# An antibody Fv against a Cytophagales glycosyltransferase

A helix-borne tryptophan is the most distinctive residue of this site, lying beside a strand and several polar loops. The target is a TIGR04282 family arsenosugar biosynthesis glycosyltransferase from Cytophagales, or possibly one domain of it. All structures and binding effects here are computed, and none is measured.

Target sequence: MSQPRRLLLIFVKNPIKGKVKTRLARTMGENSALQIYEQLLAYTVNITKEVHTDRAVFYSDFVEENDIWPNEHYLKQVQQGADLGRRMENAFCWAFEQLYQQVVIIGSDCPELTTHIIHQAFDALATANVVIGPATDGGYYLLGLVKSIPELFINKAWSSPTVFNSTLADLHKLHKAYTLLPTLQDVDREEDLALLKQSTYQLKSL

Starting Fv: VH: EVQLVESGGGLVQPGGSLRLSCAASGYLKSNDILHWVRQAPGKGLEWVGYNRFDGSEKNYNEKFKGRFTISSDKSKNTAYLQMNSLRAEDTAVYYCSRNHFRKGLDYWGQGTLVTVSS VL: DIQMTQSPSSLSASVGDRVTITCRASQAILRFLAWYQQKPGKAPKLLIYSASNLQTGVPSRFSGSGSGTDFTLTISSLQPEDFATYYCQETYKLTITFGQGTKVEIK

The two are predicted to dock like this:
Amino acid sequence: MSQPRRLLLIFVKNPIKGKVKTRLARTMGENSALQIYEQLLAYTVNITKEVHTDRAVFYSDFVEENDIWPNEHYLKQVQQGADLGRRMENAFCWAFEQLYQQVVIIGSDCPELTTHIIHQAFDALATANVVIGPATDGGYYLLGLVKSIPELFINKAWSSPTVFNSTLADLHKLHKAYTLLPTLQDVDREEDLALLKQSTYQLKSL
Amino acid sequence: EVQLVESGGGLVQPGGSLRLSCAASGYLKSNDILHWVRQAPGKGLEWVGYNRFDGSEKNYNEKFKGRFTISSDKSKNTAYLQMNSLRAEDTAVYYCSRNHFRKGLDYWGQGTLVTVSS
Amino acid sequence: DIQMTQSPSSLSASVGDRVTITCRASQAILRFLAWYQQKPGKAPKLLIYSASNLQTGVPSRFSGSGSGTDFTLTISSLQPEDFATYYCQETYKLTITFGQGTKVEIK
């Protein structure tokens, strides 16, 4: 049997000064915060270009046709929905309507995420219904599914530290098998910037 | 760049069979999808079915199941539409088109006419 | 299956007119919509993908908009070569569906 059809969904924000990394901007200024987010985007491009699946970038506000995401290798779409949960659910629903068998979503804030971890996520979906990459802040940096599970995308405080535990509670209630990947840290505040020096590509700190 | 050329159309009697070919020039990935789309004279576009070029997947408009079969031959870079038990309402120009996963149907052949008439 | 309804089914216009064609999907399809132009005796040609992105070589007088269920194709200043039939198509599912077409004719 050939490899399962796999799709990587990549959620990003349009890199607009004053609208990205606002917590960082409070301590470092809006120009520096934008530059850091642009470095995180470049890092995410570099690790995902080595993932041998179909790949789609979903922008927060509008599609950017002439940016760091190569058009020949990435589908580009805008996130649709009133909140992050609806936006993710809509992207997964589309992916399953396209008959993908394994679908993984990631953000763009995690410089510890590697190509290897993304491959581990897809491999886990061969035997589990769900794969989750927990973030240290109580969310997750990665979610993978083999079919739509709408309950995962409702009744969540998406900016809170309760998201991961609430997601696990839903999976237990639904009797869904899941696999956890290593817990990783996102860049959100100035003290997180040390992570940029630890990345595979040695991203430049400001 | 991909070019698609359909062939095998012609006049056939009701109840007859035809096999259409869609020859591609240029690069098709093994996971690319080819659609067959038809257009009766004076009418709109109607989806017939698709196959994934590596042969792993195919699907049909329910209207044609049991009568039409879609296949491909990777060594000849060619897709096929086998049409059986043809009826007068199957008279149409038949197109093949590539589905680009980002863009939809970005390359079309010029079509081949099938006429089903006594 | 998703049903795609175009409006109007035909229209008459003069060179230089602004032309608007609408397409409605029976369910939300996000921005997964394409527009095609077809001239008599020719194969369809992709104009717009992802609701609003122009295909290479398409003149800038063509534009698309919409998301969810309601979509619009606009020709800002109609040219003689734009008299054709236009089709929308949902790209949301692999079992694709076309609108019934809109014929644009010379007044």
């Amino acid at each position: 049997m050939s490899q399962p059809r796999r799709l990587l969904l990549i959620f990003v924000k349009n890199p607009i000064k004053g609208k990205v990394k606002t917590r960082l901007a409070r301590t470092m200024g809006e120009n520096s915060a934008l530059q850091i987010y642009e470095q995180l985007l470049a890092y995410t491009v570099n690790i995902t270009k080595e993932v041998h699946t179909d790949r789609a970038v979903f922008y927060s506000d509008f599609v950017e046709e002439n940016d760091i995401w190569p058009n020949e290798h990435y589908l580009k779409q805008v996130q649709q929905g009133a909140d992050l949960g609806r936006r993710m659910e809509n992207a997964f629903c589309w992916a399953f309507e396209q008959l993908y068998q394994q679908v993984v979503i990631i953000g763009s804030d995690c410089p510890e995420l590697t190509t290897h971890i993304i491959h581990q996520a897809f491999d886990a979906l061969a035997t589990a219904n769900v794969v989750i990459g927990p973030a240290t802040d109580g969310g997750y940096y990665l979610l993978g599914l083999v079919k739509s599970i709408p309950e995962l995308f409702i009744n969540k405080a998406w900016s809170s530290p309760t998201v991961f535990n609430s997601t696990l509670a839903d999976l237990h209630k639904l009797h869904k098998a899941y696999t956890l990947l290593p817990t990783l840290q996102d860049v959100d505040r100035e003290e997180d910037l040390a992570l940029l020096k630890q990345s595979t590509y040695q991203l430049k700190s400001l | 760049e991909v070019q698609l050329v359909e062939s095998g159309g012609g006049l056939v009697q009701p109840g007859g069979s035809l096999r259409l070919s869609c020859a591609a020039s240029g690069y098709l990935k093994s996971n690319d999808i080819l659609h067959w789309v038809r257009q009766a004279p004076g009418k709109g576009l109607e989806w017939v079915g698709y196959n994934r070029f590596d042969g792993s997947e195919k699907n049909y408009n329910e209207k044609f199941k049991g009568r039409f079969t879609i296949s491909s031959d990777k060594s000849k870079n060619t897709a096929y539409l086998q049409m059986n038990s043809l009826r007068a309402e199957d008279t149409a120009v038949y197109y093949c088109s590539r589905n680009h996963f980002r863009k939809g149907l970005d390359y079309w052949g010029q079509g081949t006419l099938v006429t089903v008439s006594s | 299956d998703i049903q795609m309804t175009q409006s109007p089914s035909s229209l008459s216009a003069s060179v230089g007119d602004r032309v608007t064609i609408t397409c409605r999907a029976s369910q939300a399809i996000l921005r997964f919509l394409a527009w095609y132009q077809q001239k008599p005796g020719k194969a369809p040609k992709l104009l717009i993908y992802s609701a609003s992105n122009l295909q290479t070589g398409v003149p800038s007088r063509f534009s698309g908009s919409g998301s969810g269920t309601d979509f619009t194709l606009t020709i800002s200043s109609l040219q003689p070569e734009d008299f054709a039939t236009y089709y929308c198509q949902e790209t949301y599912k692999l079992t694709i569906t076309f609108g019934q077409g809109t014929k644009v004719e010379i007044k």

HC and LC mark the binder's heavy and light chains, each numbered sequentially. Every step mutates the baseline, the best design so far.

## Step 1: HC Arg52→Val

HC Arg52→Val, in CDR-H2, leaves predicted binding about the same. The arginine lies against target Arg5, a like charge, whereas valine makes no consistent contact. Lost packing may offset the relief from repulsion, though neighbouring contacts shift too. The baseline stays.

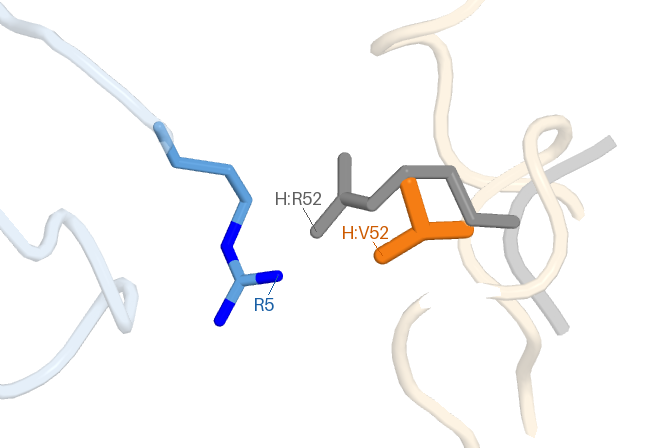
HC Arg52→Val near target Arg5, with the old side chain gray, the new one orange and target residues blue. The close-ups each come from a single predicted structure, whose polar contacts are dashed; the discussion ignores those that don't recur across predictions.

## Step 2: LC Tyr92→Thr

LC Tyr92→Thr brings a large predicted loss. This CDR-L3 tyrosine packs against target Trp94 and Glu97, while its backbone hydrogen-bonds to Gln98. The variant has no reliable pose, perhaps because threonine is too short to cover that helix surface. Tyrosine stays.

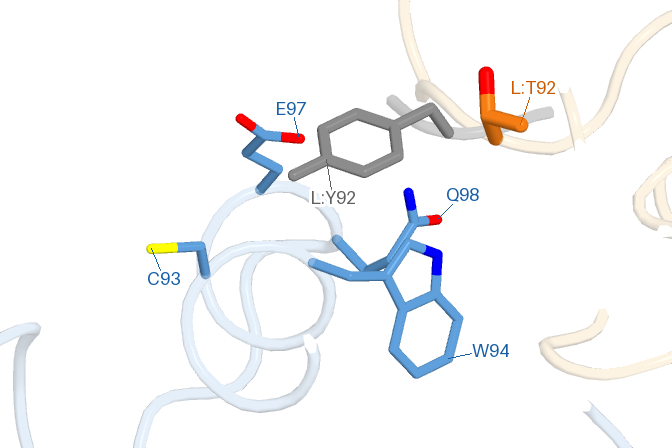
LC Tyr92→Thr beside target Cys93, Trp94, Glu97 and Gln98.

## Step 3: LC Tyr92→Val

LC Tyr92→Val ranks far worse and is dropped. Again the model cannot place the binder with confidence. Polar and nonpolar β-branched residues fare alike, suggesting that the ring's broad contact with target Trp94 matters, or that branching disturbs the loop.

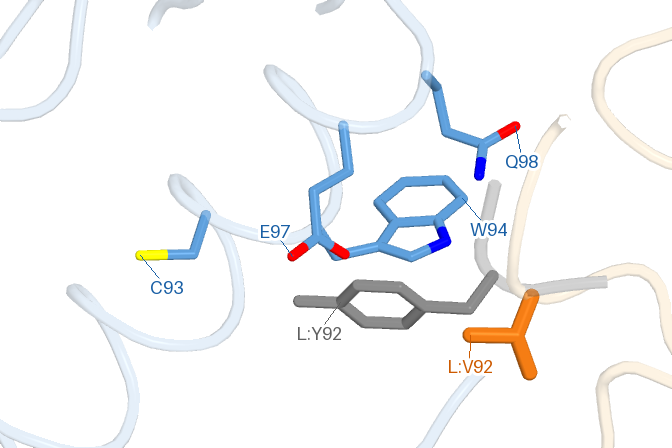
LC Tyr92→Val beside target Cys93, Trp94, Glu97 and Gln98.

## Step 4: LC Phe32→Pro

With LC Phe32→Pro, the Fv is predicted to bind much more weakly. The CDR-L1 phenylalanine rests on target Leu75, Gln77 and Trp94, spanning strand and helix. Proline removes the ring and constrains the backbone, and either could explain why no dependable pose emerges. The baseline is unchanged.

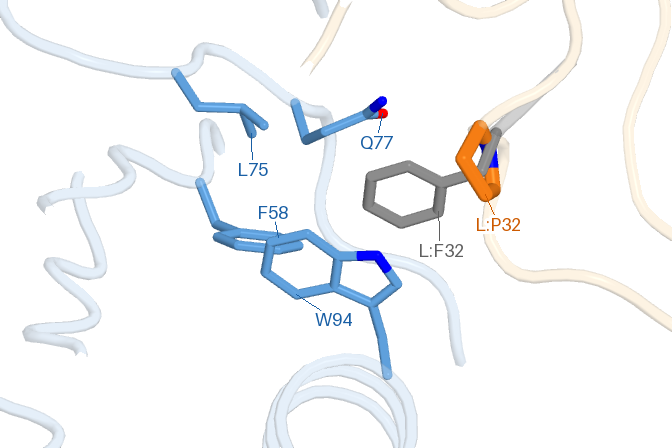
LC Phe32→Pro near target Phe58, Leu75, Gln77 and Trp94, with the variant laid onto the earlier pose.

## Step 5: LC Phe32→Val

LC Phe32→Val gives a plain predicted loss and is discarded. Valine only grazes target Leu75, Gln77 and Trp94. HC Asn31 picks up target Gln3 and Arg5, but LC Thr91 loses its backbone hydrogen bond to target Gln98. Filling this patch apparently takes a larger side chain.

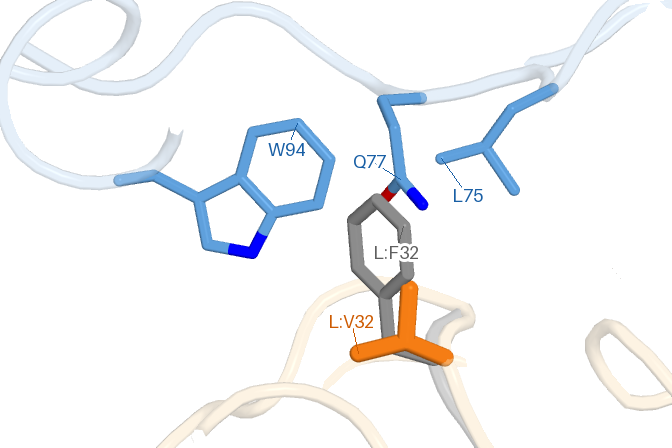
LC Phe32→Val near target Leu75, Gln77 and Trp94, with the old binder laid onto the new pose.

## Step 6: HC Arg102→Phe

HC Arg102→Phe, in CDR-H3, ranks far worse. Arginine hydrogen-bonds to the backbone of target Asn71 and packs against Tyr74 and Leu75. Phenylalanine keeps the packing without the bond. These contacts do not settle why the drop is so large, though a rigid ring may fit poorly. It is not kept.

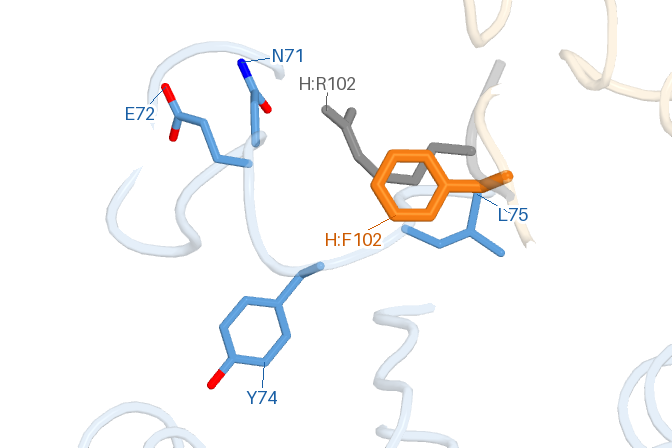
HC Arg102→Phe beside target Asn71, Glu72, Tyr74 and Leu75.

## Step 7: LC Leu94→Trp

A large predicted loss follows LC Leu94→Trp. The CDR-L3 leucine sits against target Gln98 and Leu99, where the helix ends. With tryptophan the pose becomes uncertain, plausibly because the indole is too bulky. Leucine remains.

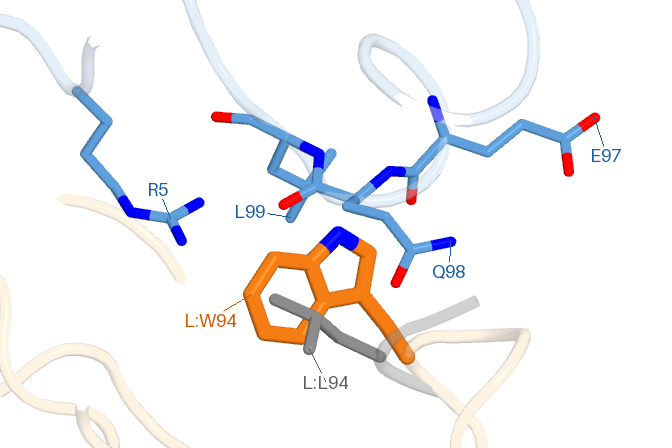
LC Leu94→Trp near target Arg5, Glu97, Gln98 and Leu99.

## Step 8: HC Arg102→Ile

HC Arg102→Ile is predicted to bind more tightly and becomes the baseline. Isoleucine gives up the bond to target Asn71, keeps Tyr74 and Leu75, and adds packing on His73. The backbone bond from LC Thr91 to target Gln98 also goes. Since both phenylalanine and isoleucine forfeit the Asn71 bond, shape probably separates them, with the compact aliphatic group fitting better.

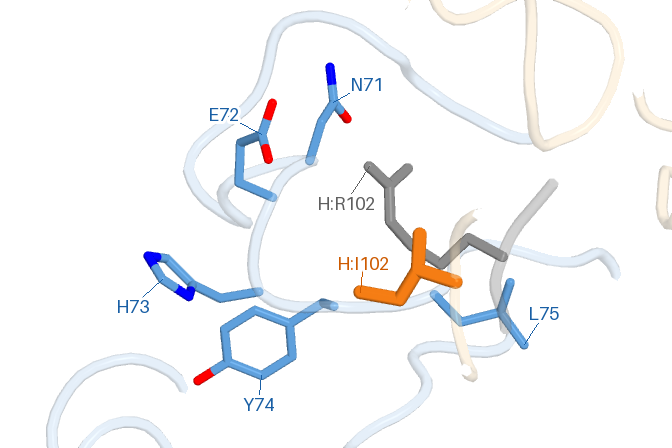
HC Arg102→Ile beside target Asn71, Glu72, His73, Tyr74 and Leu75.

## Step 9: HC Phe101→Glu

HC Phe101→Glu ranks far worse than the new baseline and is dropped. There, this CDR-H3 ring packs against target Asp54, Arg55 and Leu75. The variant yields no trustworthy pose. Despite the nearby arginine, a carboxylate is probably a poor substitute, shedding nonpolar surface and approaching the acidic Asp54.

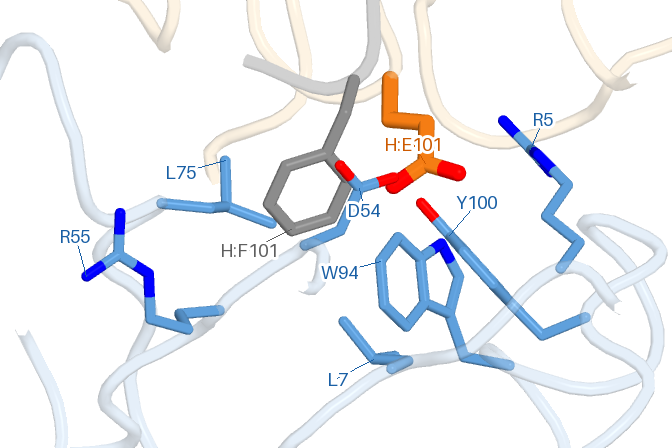
HC Phe101→Glu near target Arg5, Asp54, Arg55 and Leu75, with the variant laid onto the earlier pose.

## Step 10: LC Ser50→Tyr

For LC Ser50→Tyr, the prediction is much weaker binding. This CDR-L2 serine, hydrogen-bonded to target Gln77 in the starting design, now just brushes Leu75. Tyrosine leaves the docking unresolved, so the light contact may conceal a tight space. Serine is retained.

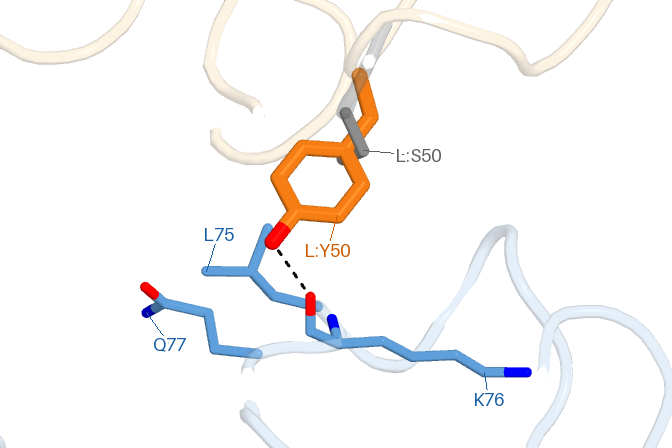
LC Ser50→Tyr beside target Leu75, Lys76 and Gln77.

## Step 11: LC Asn53→Ser

LC Asn53→Ser, also in CDR-L2, ranks about level. Asparagine skims target Glu65 and Asn71, while serine hydrogen-bonds to Glu65, and LC Thr91 regains its bond to target Gln98. Such bonds may earn little when water competes for the same groups. The baseline holds.

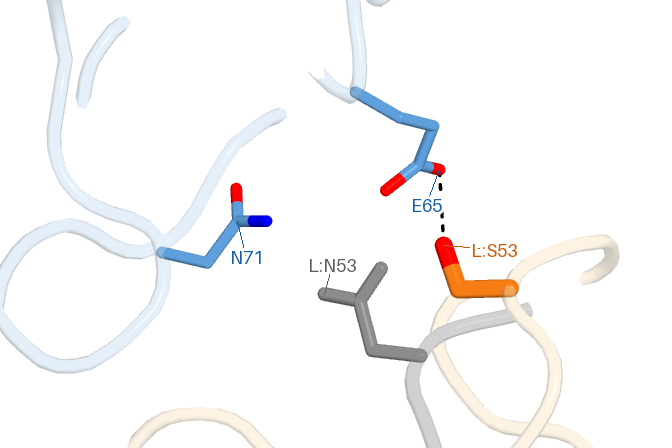
LC Asn53→Ser near target Glu65 and Asn71.

## Step 12: HC Glu57→Lys

HC Glu57→Lys produces a predicted gain and joins HC Ile102 in the baseline. Both side chains pack from CDR-H2 against target Leu99, so the direct contact does not explain it. HC Arg52 no longer sits close to target Arg5, which could help, although removing that pairing in step 1 gained nothing.

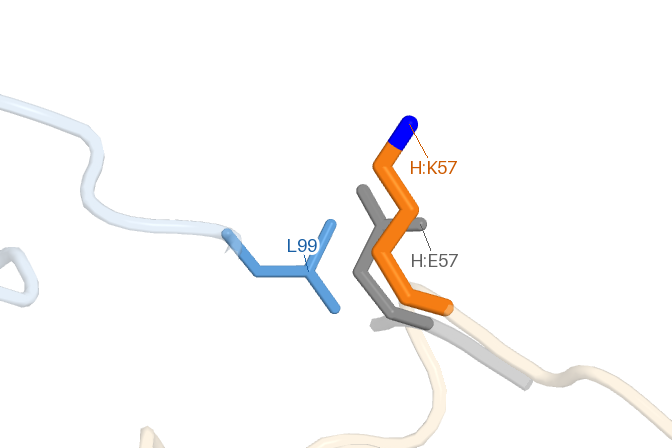
HC Glu57→Lys beside target Leu99.

## Step 13: LC Leu94→Lys

The Fv carrying LC Leu94→Lys is predicted to bind far more weakly. Lysine still packs on target Gln98 and Leu99 and adds a hydrogen bond to Gln98, but its charge comes close to Arg5. Repulsion may outweigh the bond. Together with tryptophan, this suggests a need for a medium-sized, uncharged residue, and leucine stays.

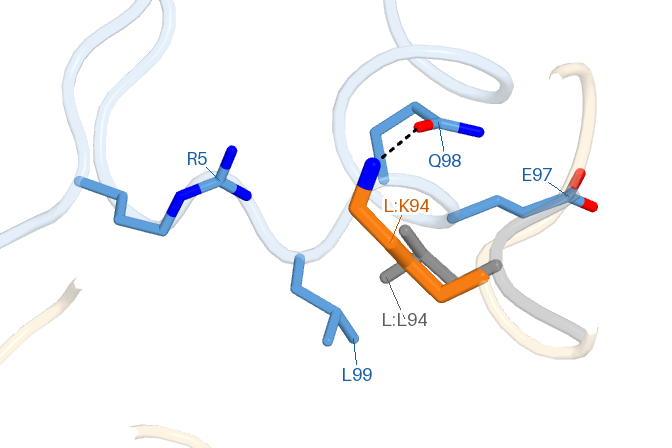
LC Leu94→Lys near target Arg5, Glu97, Gln98 and Leu99.

## Step 14: HC Arg52→Leu

HC Arg52→Leu makes no appreciable difference to the ranking and is not adopted. Arginine now hydrogen-bonds to the backbone of target Leu99, whereas leucine hardly reaches Arg5 or Leu99. New contacts from HC Asn31 and Ile33 to target Arg5 may compensate. As with valine, the position looks tolerant.

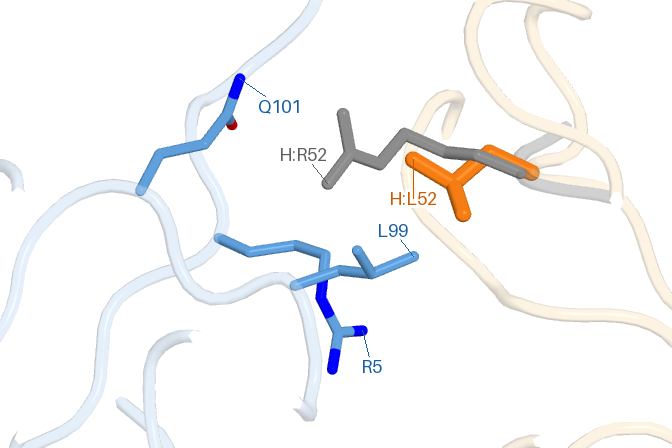
HC Arg52→Leu near target Arg5, Leu99 and Gln101.

## The resulting design

The best design carries HC Arg102→Ile and HC Glu57→Lys. It ranks far better than the start, and its interface is modelled with confidence.

Final Fv: VH: EVQLVESGGGLVQPGGSLRLSCAASGYLKSNDILHWVRQAPGKGLEWVGYNRFDGSKKNYNEKFKGRFTISSDKSKNTAYLQMNSLRAEDTAVYYCSRNHFIKGLDYWGQGTLVTVSS VL: DIQMTQSPSSLSASVGDRVTITCRASQAILRFLAWYQQKPGKAPKLLIYSASNLQTGVPSRFSGSGSGTDFTLTISSLQPEDFATYYCQETYKLTITFGQGTKVEIK

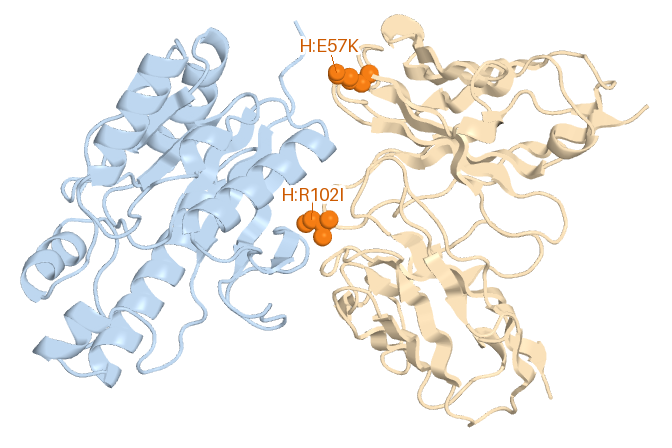
The final complex, with the target pale blue, the binder pale orange and side chains that differ from the start as orange spheres.

## What this target wants

The predictions favor aromatic cover for target Trp94 and Leu75: LC Tyr92 on the helix, LC Phe32 between helix and strand, and HC Phe101 over Asp54, Arg55 and Leu75. They prefer compact, aliphatic isoleucine at HC 102 against target His73 to Leu75, and leucine at LC 94 against target Gln98 and Leu99. LC 50 appears to need a small residue. Lysine beats glutamate at HC 57 for unclear reasons, while HC 52 and LC 53 tolerate the replacements tried.

The changes to avoid are shrinking the LC 32 or LC 92 rings, an acid at HC 101, phenylalanine at HC 102, bulky rings at LC 50 or LC 94, and positive charge at LC 94 near target Arg5. Overall, well-fitted packing seems to count for more in these models than added hydrogen bonds.